# Fitting a nanobody to a mixed polar and nonpolar site on a pyrophosphokinase

This site poses a problem of mixed chemistry. Nonpolar side chains lie among charged groups and exposed backbone, so a binder has to cover the greasy patches without stranding polar atoms that would otherwise bond to water. The target is 2-amino-4-hydroxy-6-hydroxymethyldihydropteridine pyrophosphokinase from Weeksellaceae, an enzyme of folate synthesis, and the binder is a 120-residue nanobody.

Target sequence: MSKATLILGSNLGDKIININVAISHIKINIGLILKKTIIHKTIPEGFISTNNFVNLGLIVETHLSPFSLLKEVKHIEEKMGRVYDYESEDRYQDRIIDIDIVYFNNLNFKSNLLIVPHQMHVKSRKFSTKILYELQ

Starting nanobody: EVQLVESGGGLVQAGGSLRLSCAASGFRSRRYVAYWYRQAPGKEREWVAAIFYTNEPVYADSVKGRFTISRDNSKNTVYLQMNSLKPEDTAVYYCNVVARIRGGKEKSYWGQGTQVTVSS

The predicted pose of the binder on its target:
Amino acid sequence: MSKATLILGSNLGDKIININVAISHIKINIGLILKKTIIHKTIPEGFISTNNFVNLGLIVETHLSPFSLLKEVKHIEEKMGRVYDYESEDRYQDRIIDIDIVYFNNLNFKSNLLIVPHQMHVKSRKFSTKILYELQ
Amino acid sequence: EVQLVESGGGLVQAGGSLRLSCAASGFRSRRYVAYWYRQAPGKEREWVAAIFYTNEPVYADSVKGRFTISRDNSKNTVYLQMNSLKPEDTAVYYCNVVARIRGGKEKSYWGQGTQVTVSS
């Protein structure tokens, strides 16, 4: 069994329901929720969007490998309708759901597809520091 | 201007079925999420079902296997098929549609609600 740290976000639609639906998919397809933070409201970073995010952190116990976990995370995002709109004149990328893998056990790994620890959440994003501290 | 009108509520005996409709006018995008909620007298509003951009349906545990959410984009209508109804399903049912608008913002629209009453 492995432990993974995930950060979930939503800035479109009913953000609380979106987060809860994502948690339900995680329980079914990924594994047991060991720890969950409170909901955090955050200002978007690295976006040209004005929609605020709702964020939540999880520690999950899973039998999945790091790449299998990434695959399942991407599958959940796709089921919930995460699609880039390349035909839009709007330059924003709002997300019904976003699930980032921050840690996987004590693994330090970099590839084109997966980087753990997640660099932006660990090093740069203020809201992530609060969430990661709460999960300790 | 977007308007939502719910219909299809009524009185039904336990074990029966109803189909709720939420007809939208004034928008033509397939890029919206639809939610159904219900509220019984004296209780908090409860989420029932959602249908996401890719037509993936999701349900609250209390209605799984009995209710089906769907949509028909040619009619701009979202449906909630309710089968095997129980007295505890008695509530006013509300449709909520959230669509992307220009400038990267969302716009949320609510219907007025339709009463569902399930008698034993």

All structures and binding effects described here are computed predictions rather than measurements. Residues are numbered sequentially along each chain, not by an antibody scheme.

In the starting model, the nanobody's CDR1 and framework meet target Asp14, Ile17, Asn18 and Ile96, while CDR2 lies against Val21 and the stretch from Lys79 to Gly81. CDR3 covers target Leu12 and Gly13. Binder Arg31, Arg100 and Arg102 form salt bridges with target Asp85, Asp90 and Glu89, respectively.

Each mutant carries one edit and is compared with the reference, the best design so far. Edits always refer to the nanobody.

## Gly104Arg

The Gly104Arg mutant ranks about the same as the reference. This CDR3 glycine only grazes target Asp90 and Asp94. An arginine could in principle pair with either carboxylate, but it finds no lasting partner. The pose shifts, and the salt bridges of binder Arg31 and Arg100 disappear. Gly104 stays.

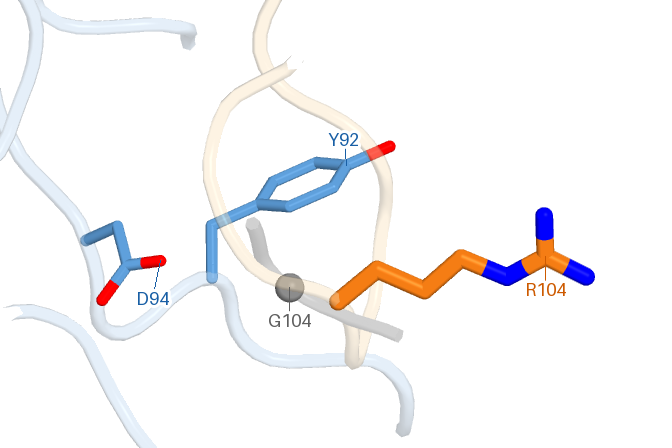
The Gly104Arg site with target Tyr92 and Asp94; close-ups show the old side chain in gray, the new one in orange and target residues in blue. Dashes in these pictures mark polar contacts in a single prediction; the text counts only contacts that most of the models share.

## Tyr35Val

Tyr35Val, in CDR1, is expected to reduce affinity. The tyrosine packs against target Asp14 and hydrogen-bonds to both its backbone and Asn18. With valine, the model cannot place the nanobody reliably, so there are no new contacts to compare. Valine lacks the ring's reach and the hydroxyl, a likely reason for the decline. The edit is dropped.

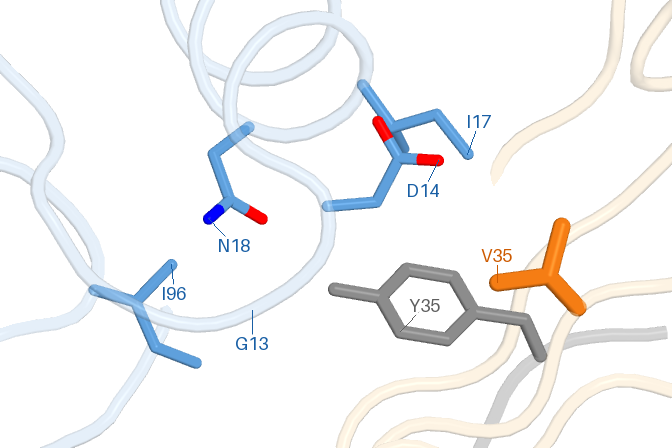
Tyr35Val beside target Gly13, Asp14, Ile17, Asn18 and Ile96.

## Lys107Ser

With Lys107Ser, the mutant ranks better. Neither the lysine nor the serine at this CDR3 position holds a steady contact with the target, so the contacts do not explain the gain. An indirect effect on loop shape or charge is possible. This mutant becomes the reference.

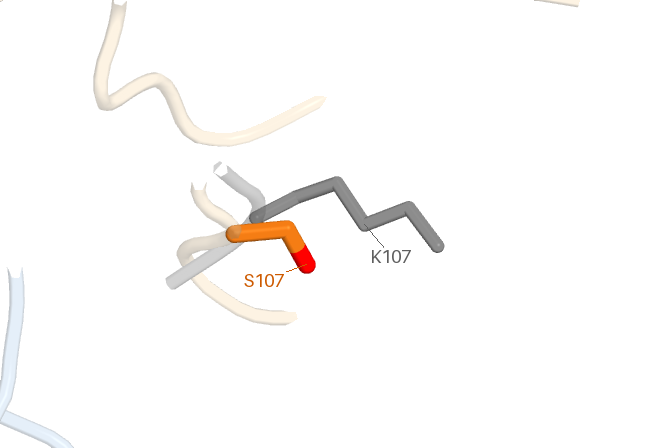
Lys107Ser, with the old binder laid onto the new pose and no target residue close enough to draw.

## Arg100Lys

Arg100Lys leaves the ranking essentially unchanged. In the present reference, this CDR3 arginine has no salt bridge and merely brushes target Val83, Asp85 and Gln93. Lysine keeps the positive charge but makes no persistent contact, so there seems to be little to lose in the exchange. Arg100 is retained.

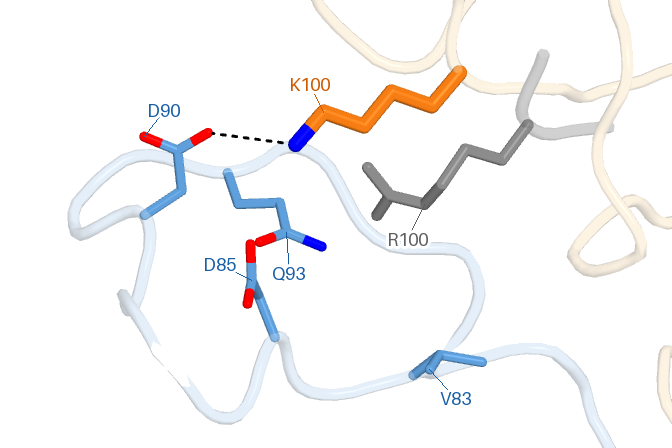
Arg100Lys with target Val83, Asp85, Asp90 and Gln93.

## Phe52Tyr

The CDR2 edit Phe52Tyr ranks level with the reference. Phenylalanine rests on target Val21 and Met80. Tyrosine keeps Met80, exchanges Val21 for packing on Asn18 and Ile96, and hydrogen-bonds to Asn18. A hydroxyl must shed water to enter an interface, which may cancel the benefit of the new bond. The reference keeps Phe52.

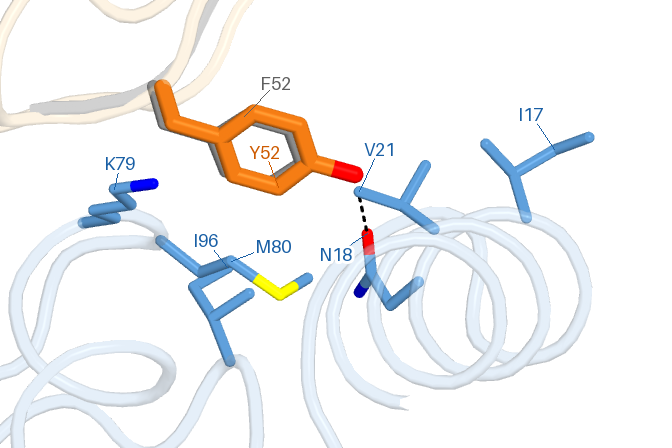
Phe52Tyr among target Ile17, Asn18, Val21, Lys79, Met80 and Ile96, with the old binder laid onto the new pose.

## Phe52Val

Phe52Val ranks far worse. Where the phenyl ring bridges target Val21 and Met80, valine yields no dependable binding arrangement. Since tyrosine is tolerated, nonpolar character alone appears insufficient, and the position probably needs the breadth of a ring. The edit is discarded.

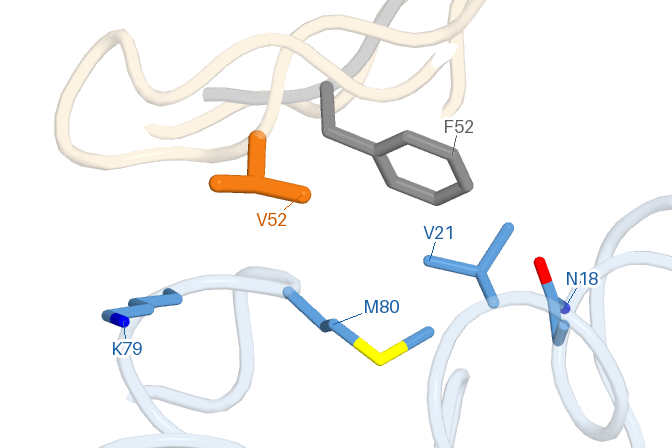
Phe52Val near target Asn18, Val21, Lys79 and Met80.

## Val98Arg

Affinity is expected to fall with Val98Arg. This CDR3 valine sits against target Leu12 and Gly13, and the arginine mutant's position on the target is uncertain. A long, charged side chain plausibly fits poorly against a leucine and bare backbone, even with target Asp14 nearby. Val98 remains.

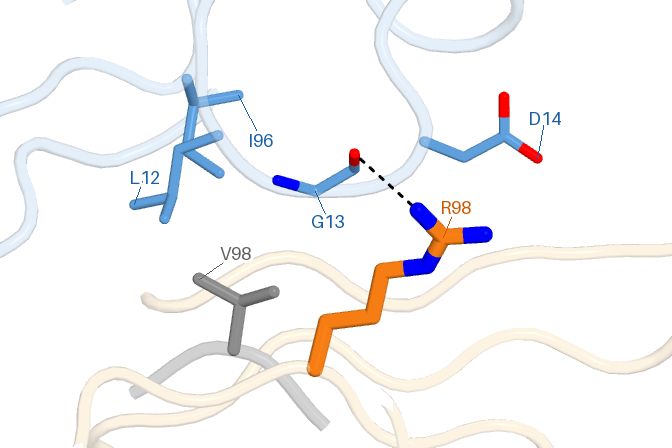
Val98Arg next to target Leu12, Gly13, Asp14 and Ile96.

## Glu106Gln

The Glu106Gln mutant ranks far better. Glutamate at this CDR3 position packs only on target Leu12. Glutamine keeps that contact, adds packing on Val83 and Ile96, and hydrogen-bonds to the backbone of Gly81.

The two side chains are almost the same shape, which points to chemistry as the cause. A carboxylate is costly to bury among nonpolar groups and cannot donate a hydrogen bond. A neutral amide is easier to bury and can donate to a backbone carbonyl. The new reference carries Gln106 and Ser107.

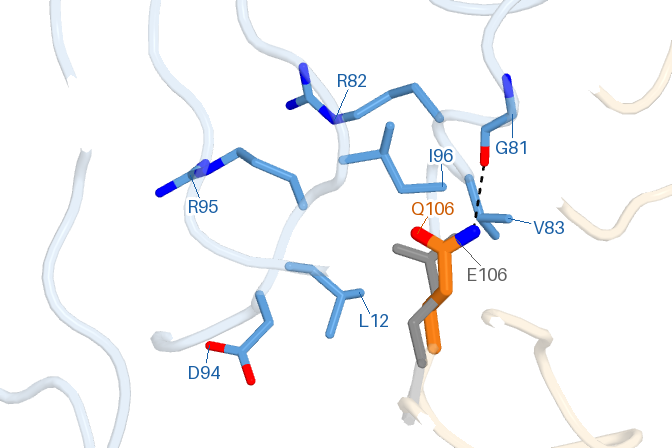
Glu106Gln with target Leu12, Gly81, Arg82, Val83, Asp94, Arg95 and Ile96.

## Gln106Asn

Shortening that side chain with Gln106Asn is expected to reduce affinity. Asparagine still touches target Leu12 but gives up Val83, Ile96 and the bond to Gly81. The pose also moves, and packing is lost between binder Tyr37 and target Asp14 and between binder Arg100 and target Val83. Taken with the glutamate result, this suggests that the position needs both the amide and enough length to deliver it. Gln106 is kept.

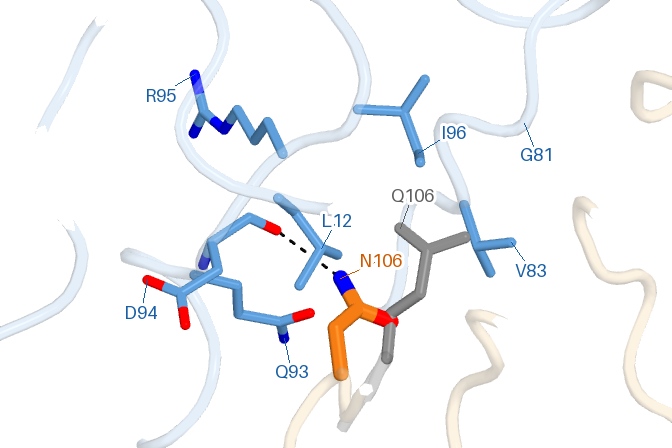
Gln106Asn with target Leu12, Gly81, Val83, Gln93, Asp94, Arg95 and Ile96.

## Val33Gln

Val33Gln, in CDR1, ranks far below the reference. Both residues pack on target Ile96, but the glutamine gains no hydrogen bond, and binder Val58 loses its hold on target Val21. The larger side chain may crowd the interface while leaving its amide unpaired. The edit is not carried forward.

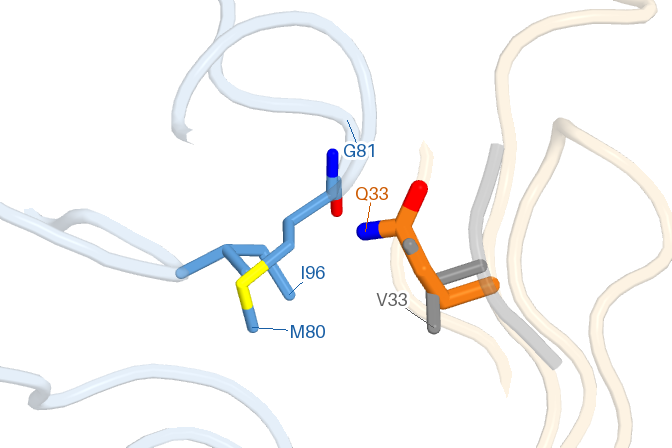
Val33Gln beside target Met80, Gly81 and Ile96.

## Ser108Phe

The mutant bearing Ser108Phe ranks worse. The CDR3 serine makes only glancing contact with target Leu12, whereas phenylalanine packs on Gly13. Elsewhere, binder Tyr53 gains a hydrogen bond to the backbone of target Gly81. These additions do not account for the decline, a reminder that extra contacts need not make a better design. Ser108 stays.

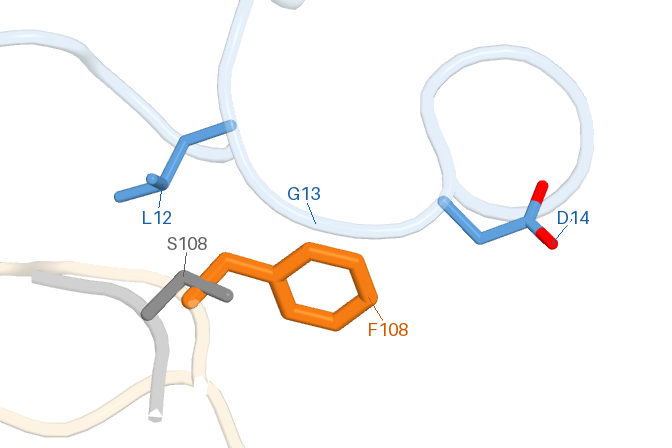
Ser108Phe near target Leu12, Gly13 and Asp14.

## Tyr35Arg

Tyr35Arg is expected to reduce affinity sharply. In the reference, the tyrosine lies on target Gly13 and Asp14 and bonds to the Asp14 backbone and to Asn18. Arginine offers length, hydrogen-bond donors and a charge opposite to the aspartate's, yet no trustworthy pose emerges. As valine also fares poorly, the site seems to favor a rigid ring that holds a hydroxyl in place. Tyr35 is retained.

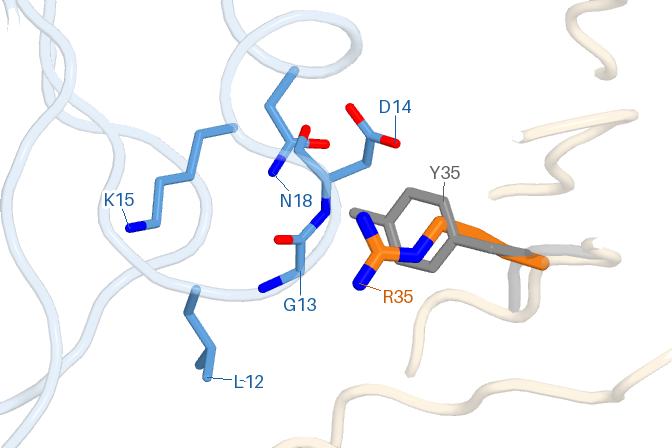
Tyr35Arg laid onto the earlier design's pose, with target Leu12, Gly13, Asp14, Lys15 and Asn18.

## Val33Phe

Val33Phe ranks much worse than the reference. Valine contacts only target Ile96. Phenylalanine also reaches Leu12 and Gly13, but with the nanobody in a different pose. A polar and a nonpolar replacement have now both done badly here, and both are larger than valine, so limited space is the likely common cause. The reference keeps Val33.

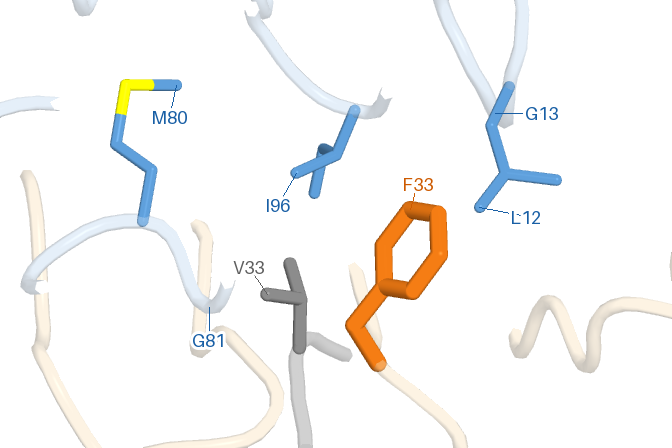
Val33Phe among target Leu12, Gly13, Met80, Gly81 and Ile96.

## Phe52Gln

A large loss of affinity is predicted for Phe52Gln. The ring's packing on target Val21 and Met80 gives way to a complex that cannot be modelled with confidence. Glutamine is longer than valine, but it is flexible, polar and has no broad nonpolar face. Of the residues tried here, only the aromatic ones hold the ranking. Phe52 stays.

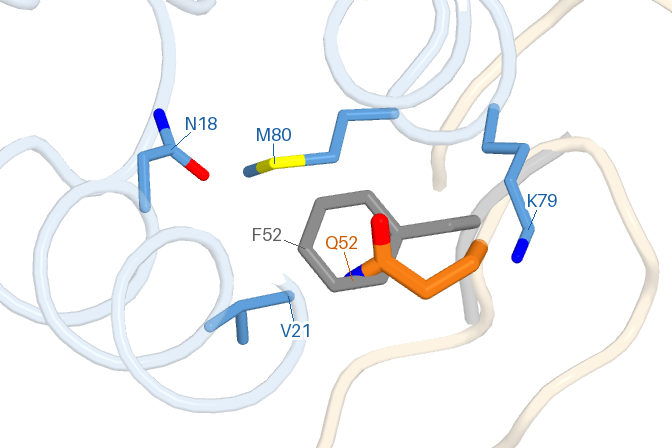
Phe52Gln near target Asn18, Val21, Lys79 and Met80.

## Tyr53Val

Tyr53Val is expected to enhance affinity. In the reference, this CDR2 tyrosine spreads over target Glu78, Lys79, Met80 and Gly81 and hydrogen-bonds to the Glu78 backbone. Valine keeps only the packing on Lys79 and Gly81, so the contacts alone do not explain the improvement. A compact side chain may let the loop settle more comfortably against the end of the target helix. The edit is adopted.

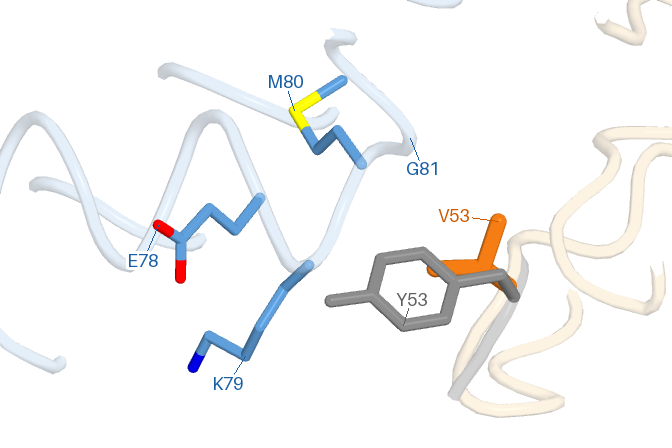
Tyr53Val against target Glu78, Lys79, Met80 and Gly81.

## The resulting design

The best design combines Tyr53Val, Glu106Gln and Lys107Ser. It ranks far better than the starting nanobody, and its interface is predicted with confidence.

Final nanobody: EVQLVESGGGLVQAGGSLRLSCAASGFRSRRYVAYWYRQAPGKEREWVAAIFVTNEPVYADSVKGRFTISRDNSKNTVYLQMNSLKPEDTAVYYCNVVARIRGGKQSSYWGQGTQVTVSS

The starting salt bridges are absent from this model. Binder Arg31 instead hydrogen-bonds to the backbone of target Glu78, and binder Arg100 packs on target Val83.

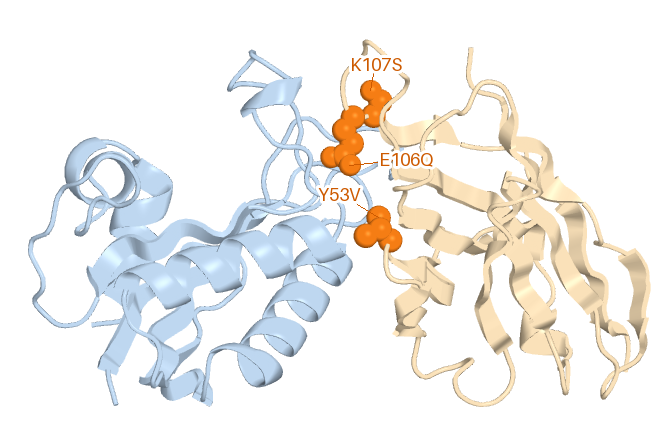
The final complex, with the target in pale blue, the binder in pale orange and side chains that differ from the start as orange spheres.

## What this target wants from a binder

The predictions favor close packing with a few well-placed, neutral hydrogen-bonding groups. Binder position 35 prefers tyrosine, which bonds to the target's Asp14 backbone and Asn18. Position 52 needs an aromatic ring against target Met80, either phenylalanine or tyrosine. Position 106 favors glutamine, which lies on target Leu12 and Val83 and is long enough to reach the Gly81 backbone.

Around these, the models favor compact side chains: valine at 33 on target Ile96, at 98 on Leu12 and at 53 on Lys79 and Gly81, with serine at 107 and 108. Binder Tyr37, Trp47, Glu56 and Val58 also meet target Asp14, Ile17, His25 and Val21, respectively, although their importance is untested.

The predictions argue against extra bulk at 33 or 108, removal of the ring at 35 or 52, arginine at 98, and an acidic or shortened side chain at 106. Nearby target carboxylates are not reason enough to add positive charge, since none of the arginines introduced improves the ranking.